# Changing a minibinder against a bacterial DUF35 domain-containing protein

Target sequence: MSILERNLENQKIKSVAGSMLVTNLYTAGIGGEFFLRALKDKGEIVGSHCETCKKTFLPARLFCERCLSRLTQTKAAPQEGTLKSFTKVYIDLDGKSLEKPELIGFVTFKGFEGGLIHRIFSKDEKKLKVGVKVKAVFEAPQKRKGSILDITHFESQL

Starting binder: GHSGFSSLEEFIEYFEDFYGEKDPYDALFAAAQFASGFEADELLAQMEEALQGNPELQREFRRAFDEAKKNSSDDEDVIKLMLAIFLQFIRRFR

Folding the sequences together gives this model.
Amino acid sequence: MSILERNLENQKIKSVAGSMLVTNLYTAGIGGEFFLRALKDKGEIVGSHCETCKKTFLPARLFCERCLSRLTQTKAAPQEGTLKSFTKVYIDLDGKSLEKPELIGFVTFKGFEGGLIHRIFSKDEKKLKVGVKVKAVFEAPQKRKGSILDITHFESQL
Amino acid sequence: GHSGFSSLEEFIEYFEDFYGEKDPYDALFAAAQFASGFEADELLAQMEEALQGNPELQREFRRAFDEAKKNSSDDEDVIKLMLAIFLQFIRRFR
Repeated sequence: MSILERNLENQKIKSVAGSMLVTNLYTAGIGGEFFLRALKDKGEIVGSHCETCKKTFLPARLFCERCLSRLTQTKAAPQEGTLKSFTKVYIDLDGKSLEKPELIGFVTFKGFEGGLIHRIFSKDEKKLKVGVKVKAVFEAPQKRKGSILDITHFESQL
Repeated sequence: GHSGFSSLEEFIEYFEDFYGEKDPYDALFAAAQFASGFEADELLAQMEEALQGNPELQREFRRAFDEAKKNSSDDEDVIKLMLAIFLQFIRRFR
């Protein structure tokens, strides 16, 4: 069987797929739980560090996507990241028109591979562009539930 | 055996089995983070096809894609962003 099955140390995980997609899903599993718990307990955005590849992947994940080593070391990212892409959505999740569009963006963090997709708030949307700094805004500690929504949005630093 | 996922629906179903006990938004956001294994044009085509039953959402998806391409540092970021938007549109994980 594959390196994936051996690296997971878990014969219960389905290993039928040889595709990169299935491997990525399995490597994210338990690591995703660590990521969400760090949001709730510490208000921290964490990635997993691979000593072999000398890279830190965000969000935290169980196995390195490059070498499949098990990742046990986590690192906290700065809460200020960089906006790498964004767009506006004028229809809500139920298909109803929004009075004000929502900004959705991909945020990366210095020293980390990957990033987060989340809602972006900007007081001056006309000045928003790729490369601007955005800072995570966390829910109050007592209201956090271990969800991506423990970050309510990223706020532009314009 | 198989050659991997042949459709977006298979991807979403498989992902739900792994994250099924979590908040649906967690599953949607997490899935978007791990879209790098897809061929970009094929993933976009499948997402648009899945929305064909709702022309208003399909039109909005295409508009959002065009805007994202203008506001992106590379194409891989666009695909991740569009997958996150798509998953929010379908809300099959509640």

All structures and binding outcomes here were predicted by a computational model, and none was measured.

## K22Y + D77G + I85D

This variant was predicted to bind far worse than the start, the initial working design. It had no reliable modelled pose, so its contacts could not be read. Originally, binder Asp77 and Ile85 in helix 5 lay against target Phe106 and Val89, while loop residue Lys22 had no consistent partner. A charge beside valine or a flexible glycine in the helix could each have been costly.

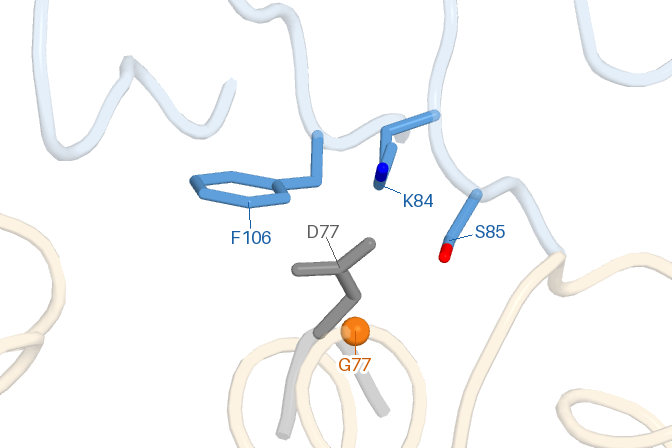
D77G near target Lys84, Ser85 and Phe106, with the old side chain gray, the new one orange and target residues blue. Dashes in these pictures mark polar contacts in a single prediction; the text goes by what most predictions agree on, which may be fewer bonds.

## F29H + N71E + D77S

Together these changes were predicted to be harmless but no help, and the start remained the working design. In helix 2, His29 kept phenylalanine's contact with target Ile148 but exchanged Ile117 and His118 for Phe35 and Leu116. Binder Glu71 lost asparagine's backbone hydrogen bond to target Phe86, while Ser77 gained hydrogen bonds to target Lys84 and Ser85. Gains and losses along that strand may have cancelled.

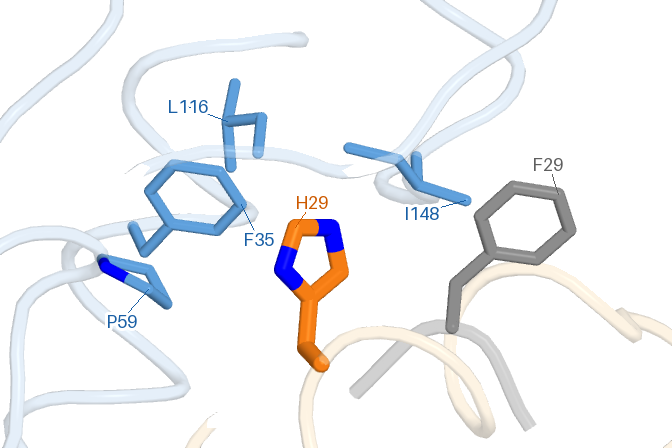
F29H, with the old binder overlaid on the new pose, near target Phe35, Pro59, Leu116 and Ile148.

## L57A + K80L + Q88K

The result was a poorer predicted binder. Leu57 in binder helix 4 had rested on target Ile91, which alanine hardly reached. In helix 5, Leu80 preserved the contact with target Phe106, and Lys88 stayed against target Leu93 while adding a salt bridge to Glu102. Lost hydrophobic contact at 57 plausibly outweighed the new ion pair.

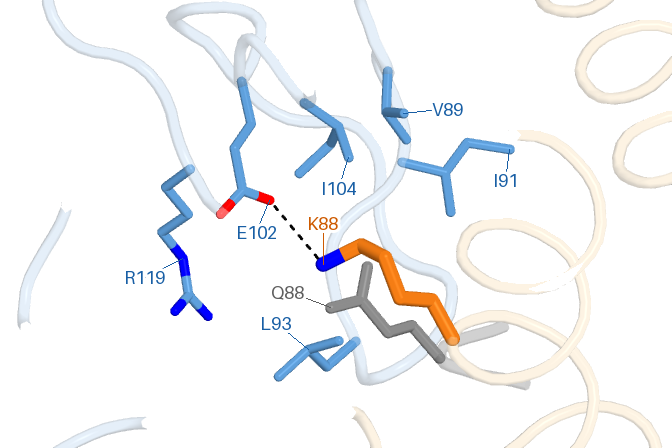
Q88K among target Ile91, Leu93, Glu102 and Arg119.

## E56K + E67D + S72W

These changes were predicted to destabilize the complex. Binder Lys56 touched target Ile91 as glutamate had. Further along helix 4, the shorter Asp67 hydrogen-bonded to target Thr87 but lost glutamate's hold on Lys88, and loop residue Trp72 only grazed serine's former partner, target Ser85. Binder Asn71 and Ser73 also lost their backbone pairing with target Phe86 and Lys84, suggesting a looser fit along the strand.

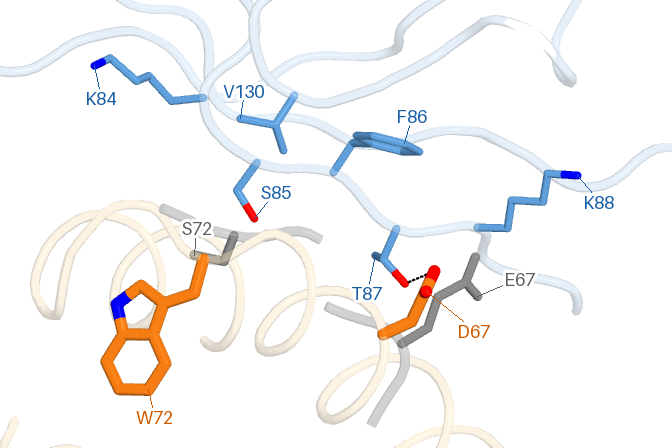
E67D and S72W beside target Lys84 through Lys88 and Val130.

## F5A + Y19F + L81Q

Predicted binding was worse here too. Binder Ala5 gave up phenylalanine's contact with target Leu25, although Phe19, previously a marginally engaged loop tyrosine, reached that leucine. Leu81 in helix 5 had nestled among target Ser85, Phe86, Thr87, Ile104 and Gly105, and glutamine retained only Ser85 and Gly105. A polar amide probably suited this enclosed site less well than leucine.

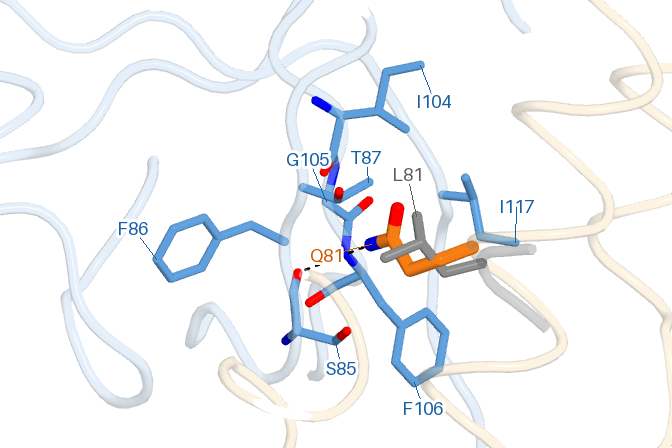
L81Q against target Ser85, Phe86, Thr87, Ile104 and Gly105.

## F29L + L57V + N71K

This combination was predicted to be very harmful. Of phenylalanine's target partners, binder Leu29 kept only Ile148, and Val57 scarcely reached target Ile91. Lys71 touched target Phe86 and Val130 but lacked the backbone hydrogen bond to Phe86. That bond had also vanished in the harmless N71E variant, so its loss alone seemed an insufficient explanation.

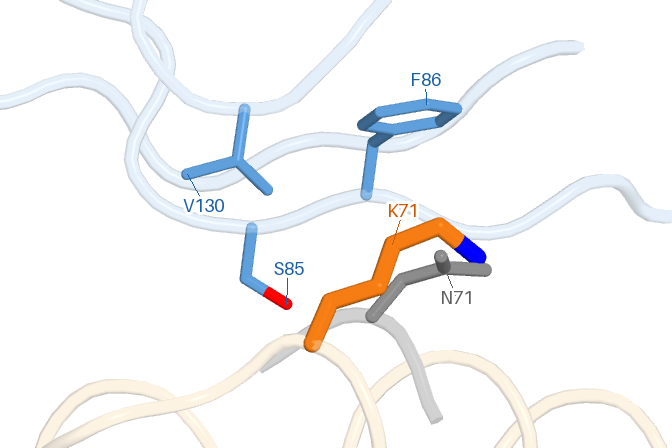
N71K near target Ser85, Phe86 and Val130.

## F5V + F29L + K80Y

Predicted binding was essentially unchanged, and the variant was not kept. Binder Val5 let go of target Leu25, Leu29 moved over to target Phe35 and Pro59, and Tyr80 took lysine's place against target Phe106. Binder Arg92 gained contacts with target Ile91 and Gly95. Leucine was thus tolerated at 29 in this setting, casting suspicion on the previous variant's other changes or their combination.

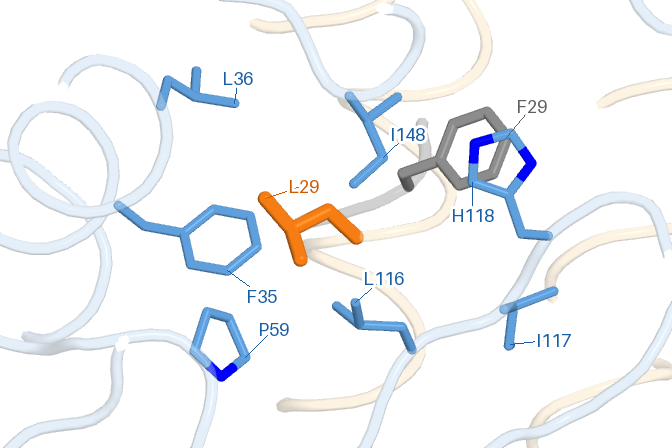
F29L near target Phe35, Pro59, Ile117, His118 and Ile148.

## F15V + F34H + A68F

A much poorer predicted binder emerged. Val15 in binder helix 1 largely lost phenylalanine's contact with target Leu25. His34 in helix 2 still met target Ala28 and Pro59, but with a more polar ring. In helix 4, Phe68 left alanine's spot at target Thr87 for Ser85, Phe86 and Phe106. Its bulk may have displaced binder Asn71, which lost its backbone pairing with target Phe86.

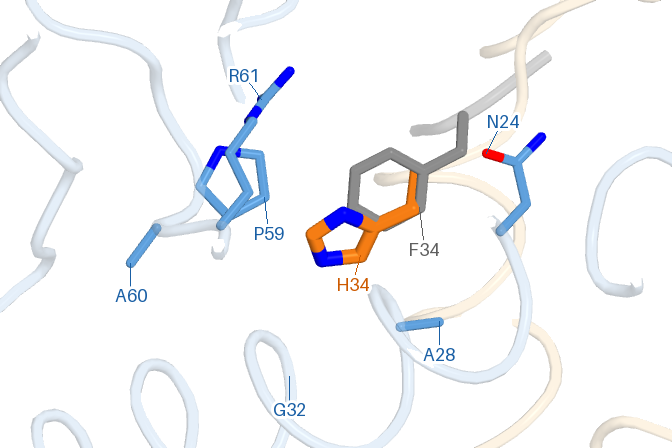
F34H near target Asn24, Ala28, Pro59 and Arg61.

## A64N + S72N + Q88A

The model predicted strong destabilization of the complex. Binder Ala64 in helix 4 had made a backbone hydrogen bond to target Thr87, whereas asparagine merely brushed that stretch. Asn72 lost serine's contact with target Ser85, and Ala88 retained target Leu93 and added Ile91. Binder Glu60 also lost its bond to the target Tyr90 backbone, consistent with a larger residue at 64 pushing the helix away.

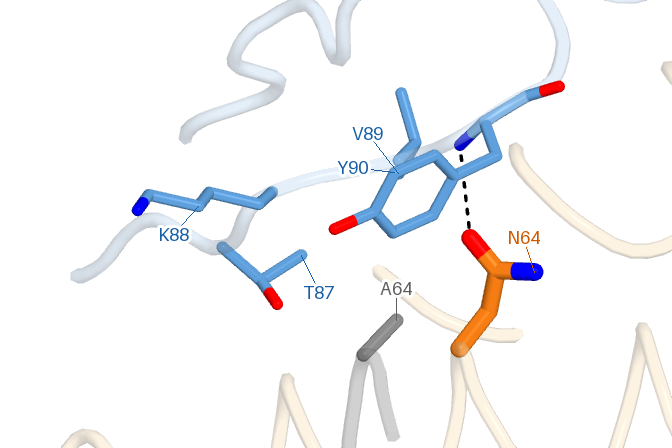
A64N beside target Thr87, Lys88, Val89 and Tyr90.

## S73E + K80I + Q88R

This set was predicted to be neutral and was not carried forward. Binder Glu73 traded serine's hydrogen bonds to the target Lys84 backbone for contact with Val130. Ile80 kept target Phe106 and added Ile117, while Arg88 kept target Leu93 and paired with Glu102. As with Lys88, that salt bridge came with no net predicted gain.

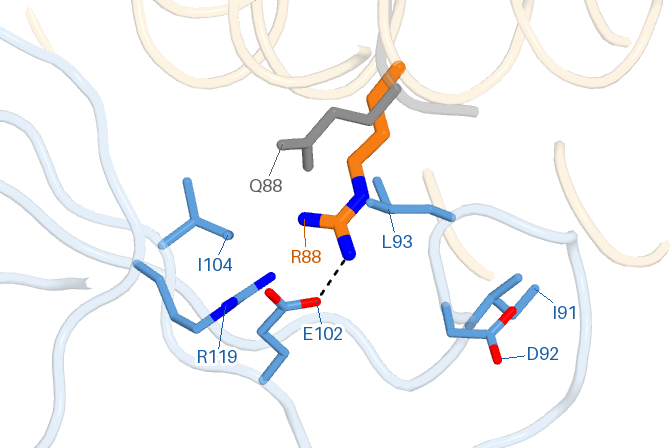
Q88R near target Leu93, Glu102 and Arg119.

## F34I + A84F + I85Y

The variant was predicted to bind much worse. Binder Ile34 kept target Ala28 but swapped Pro59 for Asn24. In helix 5, Phe84 left alanine's partner, target Ile117, for Val89 and Ile104. Tyr85 retained target Val89, added Thr87 and hydrogen-bonded to the Lys88 backbone. The adjacent new rings may have been too bulky, since the pose moved and binder helices 1 and 2 lost some of their original contacts.

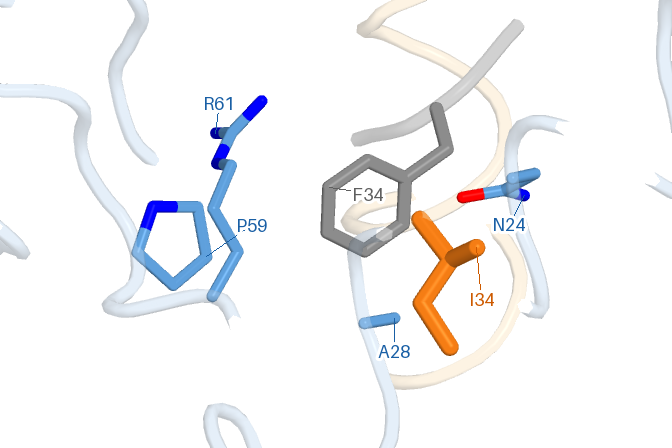
F34I near target Asn24, Ala28, Pro59 and Arg61.

## S6Y + Y25H + Q33E

These changes were predicted to stabilize the complex, and the variant became the working design. Binder Tyr6 replaced an unengaged loop serine, lying against target Leu21 and hydrogen-bonding to its backbone. In helix 2, His25 kept target Leu149, lost Leu93 and hydrogen-bonded to Arg119. Glu33 exchanged glutamine's contacts with target Pro59 and Leu116 for Ala28 and a salt bridge to Arg61. That charge pairing was a plausible contributor, though it was never tested alone.

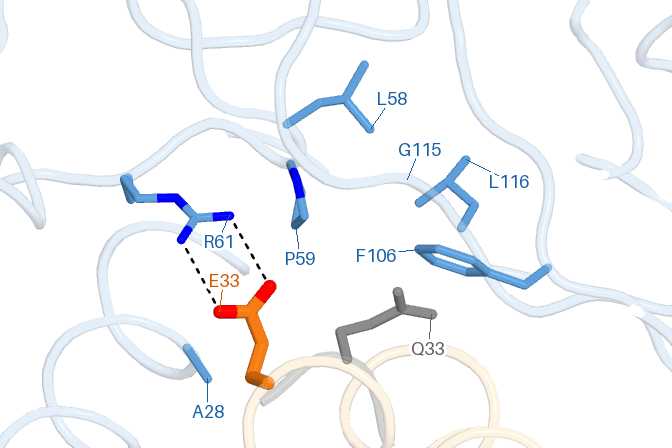
Q33E near target Ala28, Pro59, Arg61 and Leu116.

## H2K + F5R + H25Y

This was a better predicted binder than the working design and replaced it, retaining Tyr6 and Glu33. Binder loop positions 2 and 5 had no consistent target contact before or after. The restored Tyr25 gave up histidine's target partners, Arg119 and Leu149, and settled among Gly32, Phe35, Leu36, Pro59 and Ile148, a different site from its original one. Filling this hydrophobic pocket was the likeliest benefit, although indirect effects of the new charges remained possible.

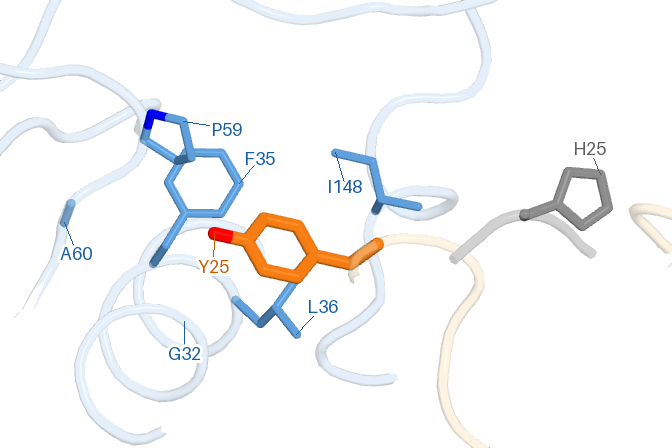
H25Y, with the old binder overlaid on the new pose, among target Gly32, Phe35, Leu36, Pro59 and Ile148.

## L28V + E67D + A68L

Against the new working design, this trio was predicted to be highly harmful. Val28 in binder helix 2 lost leucine's contacts with target Ile117 and Ile148. Asp67 bonded to target Thr87 but lost glutamate's salt bridge to Lys88. Leu68 touched target Phe86 and Thr87, yet the backbone hydrogen bonds from binder positions 64 and 68 to Thr87 disappeared. Again, extra bulk at 68 seemed to disturb the close fit.

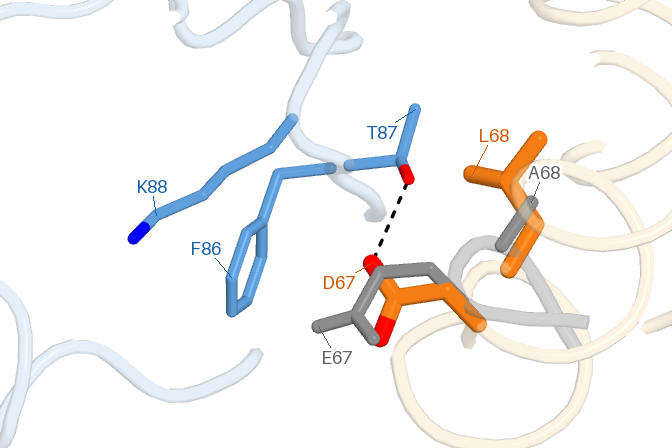
E67D and A68L beside target Phe86, Thr87 and Lys88.

## Y14V + F18L + N71K

Binding was predicted to worsen. In binder helix 1, Val14 moved from tyrosine's partner, target Leu21, to Leu25, which Leu18 touched as phenylalanine had. Lys71 again lacked the backbone bond to target Phe86, and binder Asp74 lost its salt bridge to target Lys84. The smaller helix 1 side chains and weaker strand contacts could both have contributed.

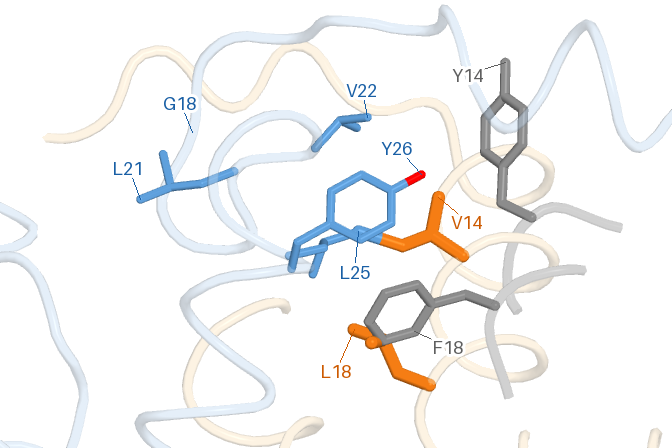
Y14V and F18L near target Leu21, Leu25 and Tyr26.

## A31W + D77N + F89Y

These changes were predicted to destabilize the complex severely. In binder helix 2, Ala31 had just grazed target Ile117, while tryptophan met Leu25 instead. Neutral Asn77 lost aspartate's salt bridge to target Lys84 and hydrogen bond to Ser85, touching Phe106 instead. Tyr89 in helix 5 bonded to the target Ile91 backbone but released Asp92 and Leu93. The binder also repositioned and lost Glu33's salt bridge to target Arg61, perhaps to accommodate the tryptophan.

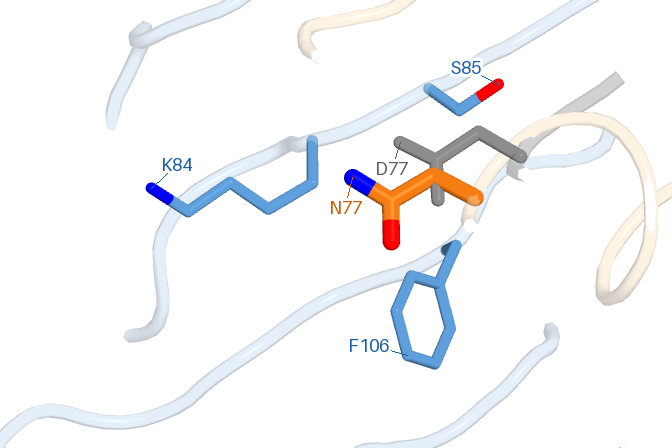
D77N near target Lys84, Ser85 and Phe106.

## The resulting design

The best design carried H2K + F5R + S6Y + Q33E, with position 25 back to tyrosine. It was predicted to bind far better than the start, with a confidently modelled interface, although Tyr6 was no longer among its main contacts.

Final binder: GKSGRYSLEEFIEYFEDFYGEKDPYDALFAAAEFASGFEADELLAQMEEALQGNPELQREFRRAFDEAKKNSSDDEDVIKLMLAIFLQFIRRFR

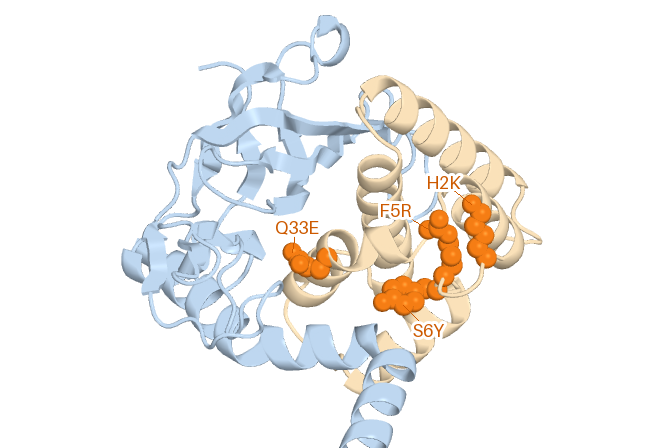
The whole final complex, with the target pale blue, the binder pale orange and side chains differing from the start as orange spheres.

## What the predictions favor

Because changes came in groups, these preferences are inferences. The predictions favor hydrophobic coverage by binder Tyr25 at target Phe35, Leu36 and Pro59, Leu28 at target Ile117 and Ile148, and Leu81 at target Ile104. Aromatics at binder 14, 18 and 34 suit the target helix bearing Leu21 and Leu25, while binder Leu57, Ile85 and Phe89 cover target Val89 through Leu93.

Along the target's Lys84 to Lys88 strand, they favor alanines at binder 64 and 68, leaving room for backbone hydrogen bonds. Acidic binder residues complement the target's positive charges: Glu33 at Arg61, Glu67 at Lys88, and Asp74 and Asp77 at Lys84.

Binder positions 29 and 80 appear more tolerant. The predictions argue against enlarging 31, 64, 68 or 84, shortening 28, 57 or 67, and placing polar side chains at 81 or 85.